The target is a His/Gly/Thr/Pro-type tRNA ligase C-terminal domain-containing protein from uncultured Campylobacter sp.

Target sequence: AIESSHDERGCVWPRELAPFELEIIISNHKDAAAVEFAEKLYEQCRERGIRVLLDDRAERFGVKMNDFELMGFPYAVLAGKALAEGSVEFITRAGLKRQSVSADEILKFIEKKLAEKN

Starting minibinder: SDRIVDELIRIARIIARIAPGPPGRVARLALMFLKRIRREGSPELRRRYAGIIRLLLRNLAREIRRARRSQ

The predicted pose of the binder on its target:
Amino acid sequence: AIESSHDERGCVWPRELAPFELEIIISNHKDAAAVEFAEKLYEQCRERGIRVLLDDRAERFGVKMNDFELMGFPYAVLAGKALAEGSVEFITRAGLKRQSVSADEILKFIEKKLAEKN
Amino acid sequence: SDRIVDELIRIARIIARIAPGPPGRVARLALMFLKRIRREGSPELRRRYAGIIRLLLRNLAREIRRARRSQ
């Protein structure tokens, strides 16, 4: 069986079955700093063996967030306006919890979250 | 159209069966949404699923380019 479970907002994958562990979301595709950061983080995650998806579409932020919720991967990093202040948002799909994390620390933060059980 | 979706389902099944690693994972997820779009009566949900499928195809292309680079 390959069916995911879901909640009222979409799929919810057990981590080991999720096709991707992490989604990187560019809030505004016209924000060159966010694009550059997100592409670098994507490559860093790939080099580390992290199953990562990049949403770099020319779409509204709300659509990207709804798609993340619908796809149901465990985590997301939002590269948006907070980058001007040196931070990004880390999102846990279960409960849709959001945390502000230093952009310089985000890769270590991701690795820590992925090392946690469930 | 349903014909295009059915052809994409066929292709996604093949890739999901034979491709290891990331390309296979992307194909399996795309297959799930392709099956949902075929059964979905809501035009809005069909558009959302189509958007997700396009996102997945962008990432599949990215993974294929990486695999070719690394041999």
């Amino acid at each position: 069986a390959i069916e995911s479970s879901h909640d009222e907002r979409g799929c919810v994958w057990p981590r080991e079955l999720a096709p991707f562990e992490l989604e990187i979301i560019i809030s505004n595709h016209k924000d060159a700093a966010a694009v550059e950061f997100a592409e670098k983080l994507y490559e860093q995650c790939r080099e580390r063996g992290i199953r990562v998806l990049l949403d770099d579409r020319a779409e509204r932020f709300g659509v990207k967030m709804n798609d993340f919720e619908l796809m149901g991967f465990p985590y997301a990093v939002l590269a948006g306006k907070a980058l001007a202040e040196g931070s990004v948002e880390f999102i846990t799909r279960a409960g849709l919890k959001r945390q502000s994390v230093s952009a310089d620390e985000i890769l270590k933060f991701i690795e820590k979250k992925l090392a946690e059980k469930n | 159209s349903d014909r295009i979706v059915d052809e994409l389902i066929r292709i996604a099944r093949i890739i999901a069966r034979i491709a290891p690693g990331p390309p296979g994972r992307v194909a399996r997820l795309a297959l799930m949404f392709l099956k949902r779009i075929r059964r979905e009566g809501s035009p809005e949900l069909r558009r959302r699923y189509a958007g997700i499928i396009r996102l997945l195809l962008r990432n599949l292309a990215r993974e294929i380019r990486r695999a070719r680079r690394s041999q």

Every structure and effect on binding described here is computed by a model, and none is measured in a laboratory.

## Step 1: R62W + R66E

On the binder's third helix, R62 lies against target Y42 and forms a salt bridge with D56, while R66 pairs with target E43 beside the like-charged R46. What does R62W + R66E do?

It is predicted to impair binding. The tryptophan only grazes target Y42 and R46, and the glutamate hardly reaches R46. Losing the salt bridges probably outweighs any relief from repulsion. The starting design remains the incumbent, the best so far.

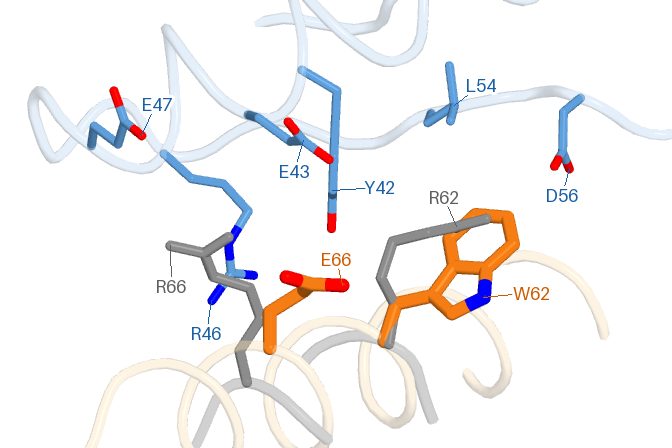
R62W + R66E near target Y42, E43, R46 and D56, with old side chains gray, new ones orange and target residues blue. Only one of the repeated predictions is pictured each time, with dashes for its possible hydrogen bonds; the description keeps to bonds found in a majority of the models.

## Step 2: R62E

What if R62E alone reverses the charge facing target Y42 and D56?

The binder is far less likely to bind, by the model, which cannot place it reliably. An attraction to target D56 has presumably become a repulsion.

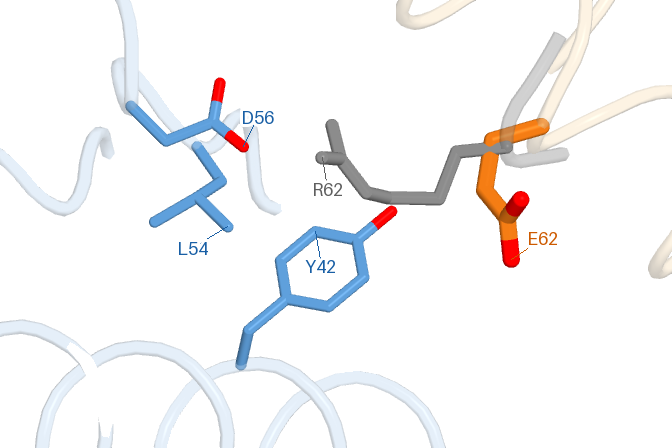
R62E laid onto the earlier pose, with target Y42, L54 and D56.

## Step 3: I52H

Binder I52, also on the third helix, rests on target D67, L70 and M71. Does the more polar I52H suit this mixed patch?

The substitution is predicted to be deleterious. Histidine hydrogen-bonds to target D67 and still touches M71, but leaves L70. The new bond apparently fails to repay the lost hydrophobic packing.

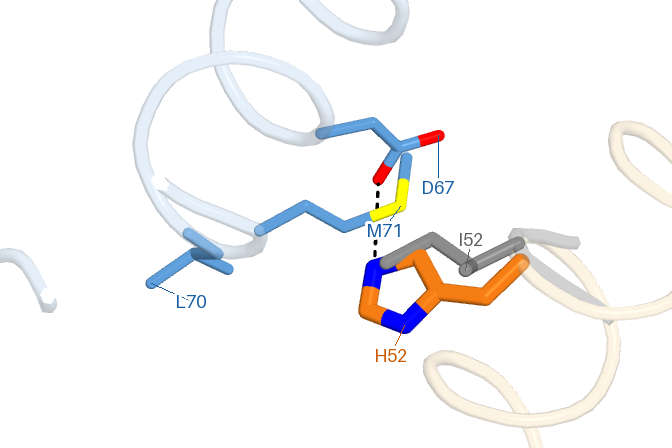
I52H beside target D67, L70 and M71.

## Step 4: L29K

On the binder's second helix, L29 nestles against target P19, F20 and F73. How does L29K fare?

It is predicted to destabilize the complex severely. The pose shifts, lysine meets target E16 instead, and binder R25 leaves target P19 and R51. A charge seems ill suited to this nonpolar patch.

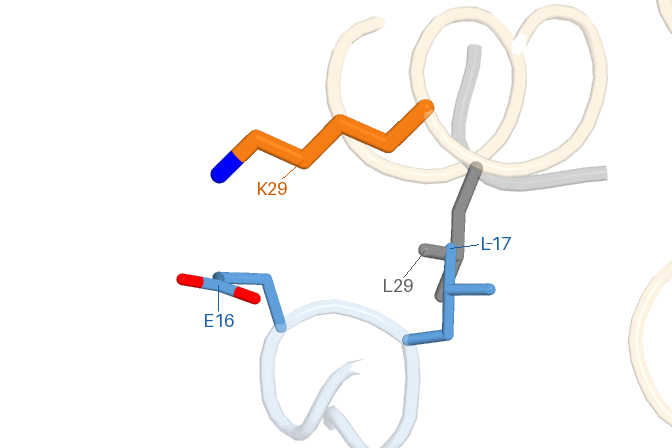
L29K near target E16 and L17, with the old binder laid onto the new pose.

## Step 5: E63K

Binder E63, on the third helix, has a hydrogen bond to target Y42 and a salt bridge to R46. What follows from E63K?

Binding is predicted to be greatly impaired, and no dependable pose emerges. Lysine and target R46 probably repel each other.

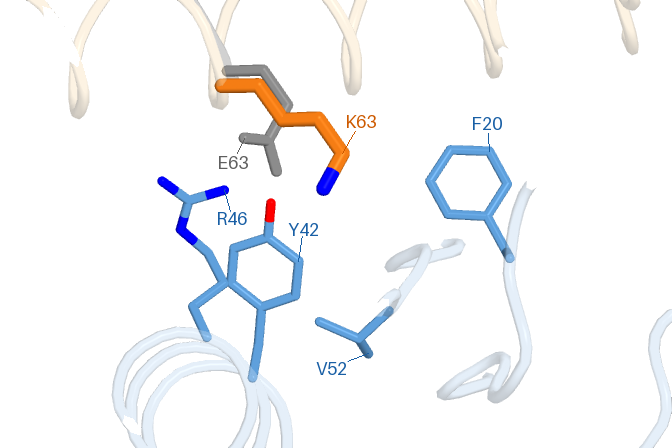
E63K with target F20, Y42, R46 and V52.

## Step 6: L55P

From within the third helix, binder L55 contacts target L53, D55, R57 and M71. What should we expect of L55P?

By the model, binding becomes much less likely, and the binder's placement is uncertain. Proline lacks the backbone hydrogen a helix needs, so it may distort the helix as well as remove leucine's packing.

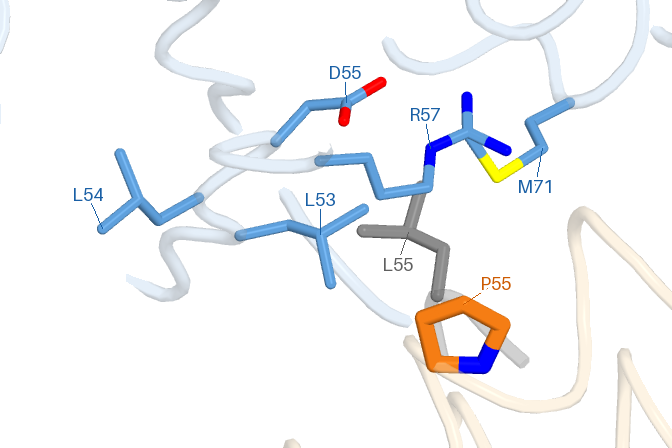
L55P laid onto the earlier pose, with target L53, D55, R57 and M71.

## Step 7: F33W

Binder F33, on the second helix, touches target M71. What happens when F33W enlarges the ring?

This is predicted to improve binding, and the variant replaces the starting design as incumbent. Tryptophan covers target L70 as well as M71, plausibly burying more hydrophobic surface. Binder P22 and R25 also pick up target R46 and F20, respectively.

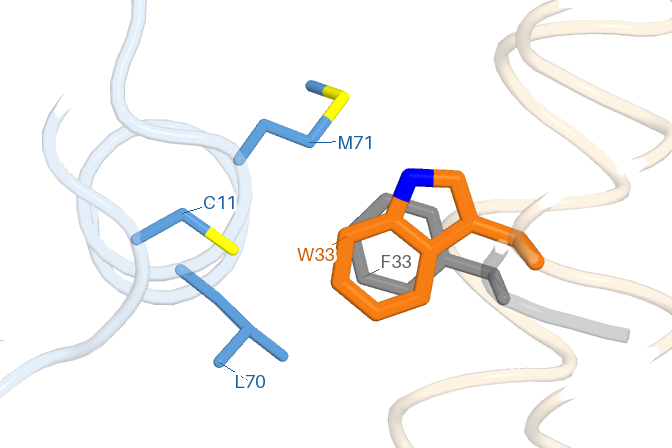
F33W with target C11, L70 and M71.

## Step 8: P22D + G51A

Binder P22, on the second helix, now touches target R46, and the backbone of binder G51, on the third, hydrogen-bonds to target R57. How does the complex respond to P22D + G51A?

The pair is predicted to destabilize it greatly. Aspartate only brushes target R51, alanine has no hydrogen bond to target R57, and binder W33 loses target L70. Proline's rigidity or glycine's small size may matter, but we cannot separate the two.

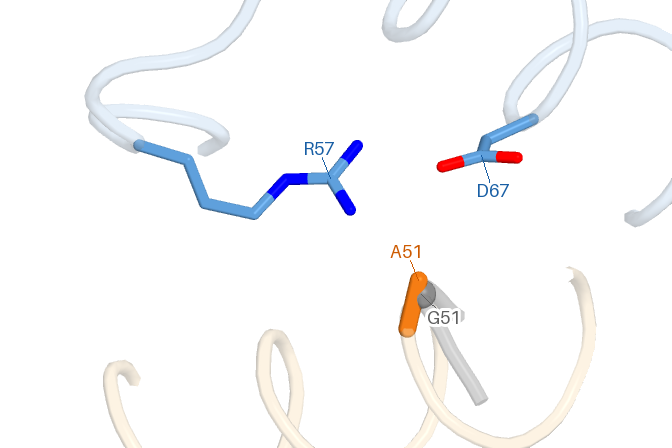
G51A beside target R57 and D67.

## Step 9: R58K + E63Q

Binder R58, on the third helix, pairs with target D56 and lies along R57, while binder E63 engages target Y42 and R46. Where does R58K + E63Q lead?

The combination is predicted to be strongly deleterious. In a shifted pose, lysine keeps the salt bridge to target D56, while glutamine merely rests on R46. The lost acid may be responsible, though this step does not isolate it.

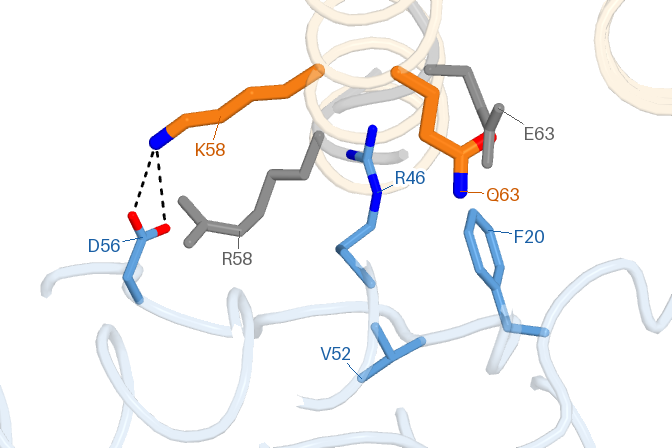
R58K + E63Q near target R46 and D56, with the old binder laid onto the new pose.

## Step 10: R62D

Can a short acid, through R62D, serve where arginine meets target Y42 and D56?

This variant is far less likely to bind, by the model. Aspartate finds no lasting partner, and binder L55 loses target M71. As with glutamate, a negative charge near target D56 is the likely trouble.

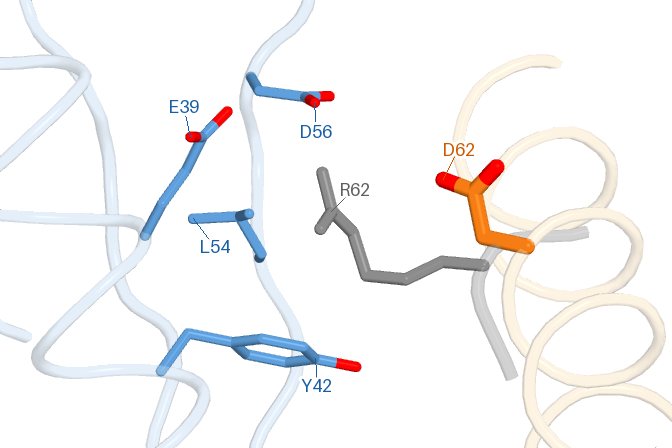
R62D with target E39, Y42, L54 and D56.

## Step 11: I52Y

What about I52Y, which puts a large aromatic ring where isoleucine meets target D67, L70 and M71?

It is predicted to impair binding severely. Without a trustworthy pose, contacts cannot explain why, but tyrosine and histidine together suggest a site that prefers a compact aliphatic group.

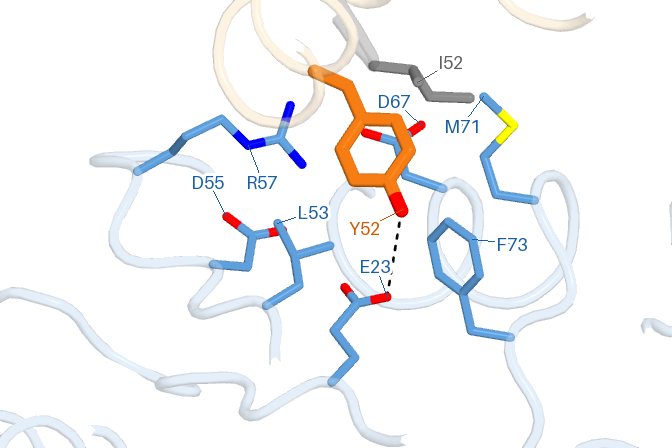
I52Y among target L53, D67, M71 and F73.

## Step 12: R58Q

R58Q leaves a polar but uncharged side chain where arginine engages target D56 and R57. Does the charge matter?

Apparently so: the substitution is predicted to destabilize the complex. Glutamine scarcely reaches either residue, and the missing salt bridge is the probable cost.

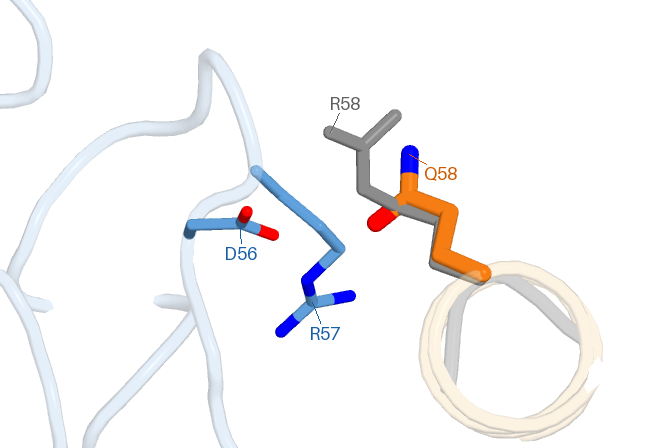
R58Q beside target D56 and R57.

## Step 13: N59Q

Binder N59, on the third helix, touches target L53 and hydrogen-bonds to the backbone of L54. What does the extra methylene of N59Q do?

It is predicted to stabilize the complex, and joins F33W in the incumbent. Glutamine keeps those contacts, reaches target F20 and Y42, and adds hydrogen bonds to Y42 and the V52 backbone. Its reach seems to outweigh some packing lost elsewhere.

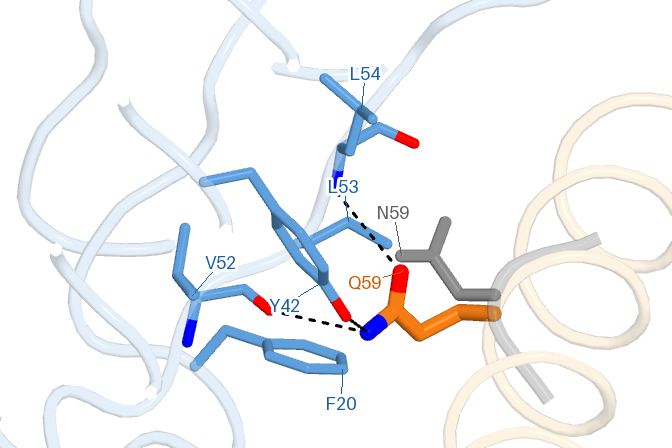
N59Q with target F20, Y42, V52, L53 and L54.

## Step 14: E63D

Binder E63 now holds only its salt bridge to target R46. What if E63D shortens it?

The change is predicted to be neutral, so the incumbent stands. Aspartate keeps the bridge, although binder Q59 loses its bond to the target V52 backbone. Either acid appears to fit.

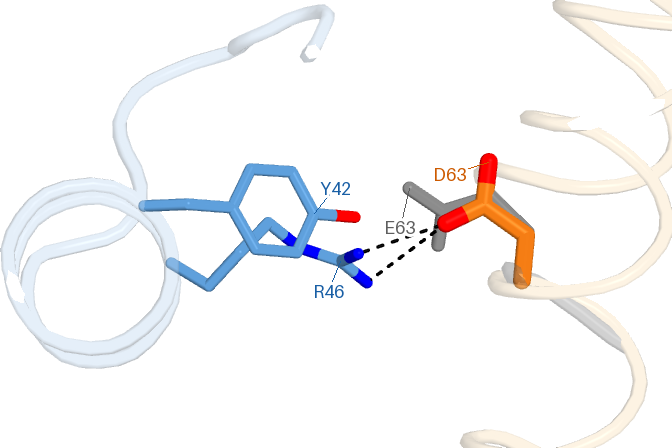
E63D beside target Y42 and R46.

## Step 15: V26T + I37Y

On the binder's second helix, V26 leans on target F20, while I37 has no regular partner on the target. What comes of V26T + I37Y?

The pair is predicted to be beneficial, and both substitutions enter the incumbent. Threonine still touches target F20, tyrosine makes no lasting target contact, and binder E63 loses its bridge to target R46. These contacts do not explain the gain, and neither substitution can take sole credit.

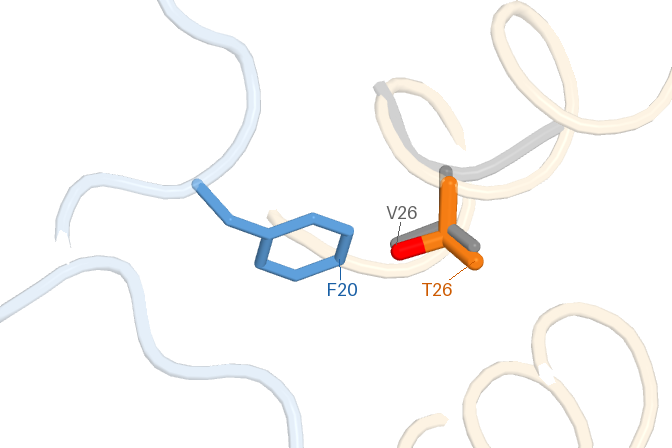
V26T beside target F20.

## Step 16: E40S + E63D

Binder E40 sits in a loop off the interface, and binder E63 now only skims target F20 and Y42. How does E40S + E63D compare?

It is about as likely to bind, by the model, and is not kept. Serine stays off the target, while aspartate restores the bridge to target R46. Binder R62 gains a hydrogen bond to the target L54 backbone as binder Q59 loses its bond to V52, so the changes may cancel.

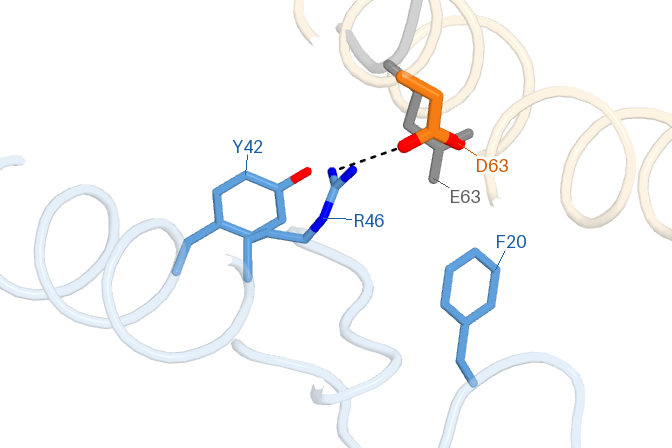
E63D with target F20, Y42 and R46.

## Step 17: I9R + G41R

Neither I9, on the binder's first helix, nor G41, in a binder loop, steadily touches the target. Will I9R + G41R make a difference?

The pair is predicted to impair binding. Neither arginine engages the target, so contacts offer no explanation. The binder's own fold might be disturbed.

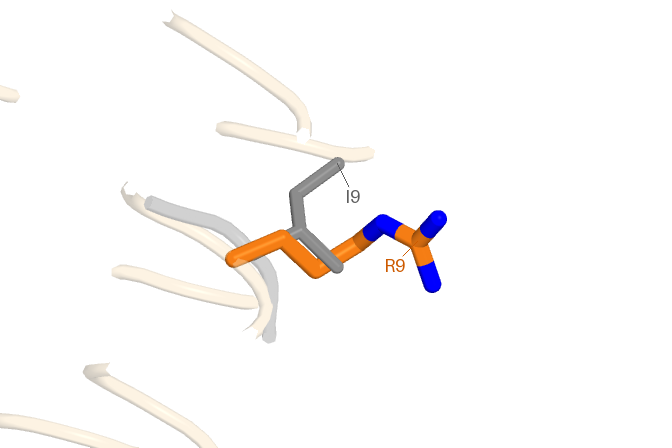
I9R, with no target residue near enough to draw.

## Step 18: R58K

What does R58K do by itself, where arginine pairs with target D56 and lies along R57?

It is predicted to be neutral, and the incumbent keeps arginine. Lysine retains the salt bridge and hydrogen-bonds to the target D56 backbone, so positive charge seems to suffice. That points toward E63Q as the problem in step 9, although the background differed.

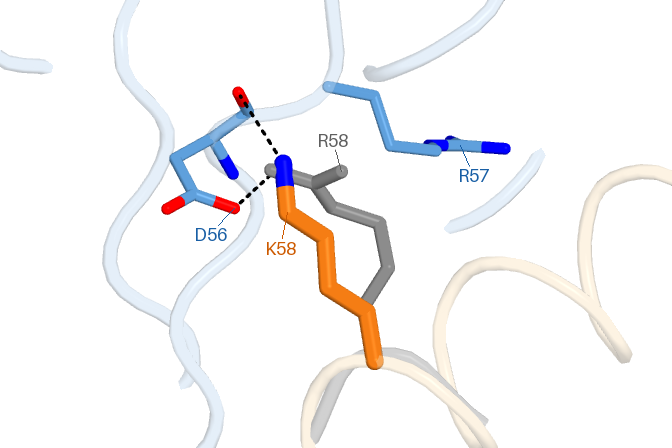
R58K beside target D56 and R57.

## Step 19: L29F + I52V

Binder L29 sits on target P19, F20 and F73, and binder I52 on target D67, L70 and M71. What if L29F + I52V enlarges one and trims the other?

Together they are predicted to leave binding essentially unchanged, and are not adopted. Phenylalanine adds target W13 and M71, while valine gives up L70. A gain may offset a loss, or both may simply be tolerated.

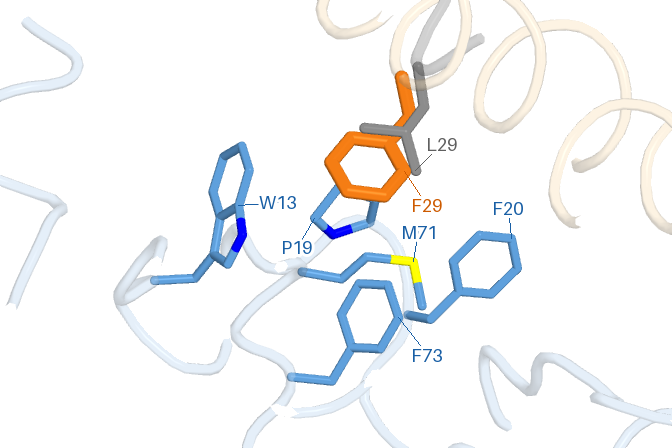
L29F among target W13, P19, F20, M71 and F73.

## What the target wants

The best design carries V26T + F33W + I37Y + N59Q. By the model, it is far more likely to bind than the start, and its interface is predicted with confidence.

Final sequence: SDRIVDELIRIARIIARIAPGPPGRTARLALMWLKRYRREGSPELRRRYAGIIRLLLRQLAREIRRARRSQ

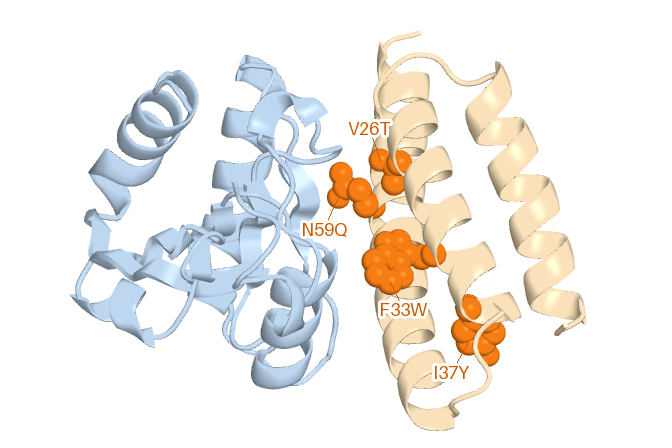
The final complex, with the target pale blue, the binder pale orange and side chains that differ from the start as orange spheres.

The predictions favor a hydrophobic center on the binder's second and third helices: a nonpolar residue at 29 against target P19, F20 and F73, tryptophan at 33 and a compact aliphatic residue at 52 over target L70 and M71, and leucine at 55 against target L53 and M71. Beside it, they favor glutamine at 59, which reaches target Y42 and the backbone of the V52 to L54 strand.

Around this center, they favor positive charges at binder 58 and 62 facing target D56. Binder R66 pairs with target E43 but is never tested alone. Either acid suits binder 63, though its salt bridge appears dispensable, and V26T + I37Y is supported only as a pair.

The model disfavors, on the binder, acids at 62, lysine at 29 or 63, glutamine at 58, histidine or tyrosine at 52, and proline at 55. It also disfavors P22D + G51A and I9R + G41R, the latter a reminder that positions off the interface can still affect predicted binding.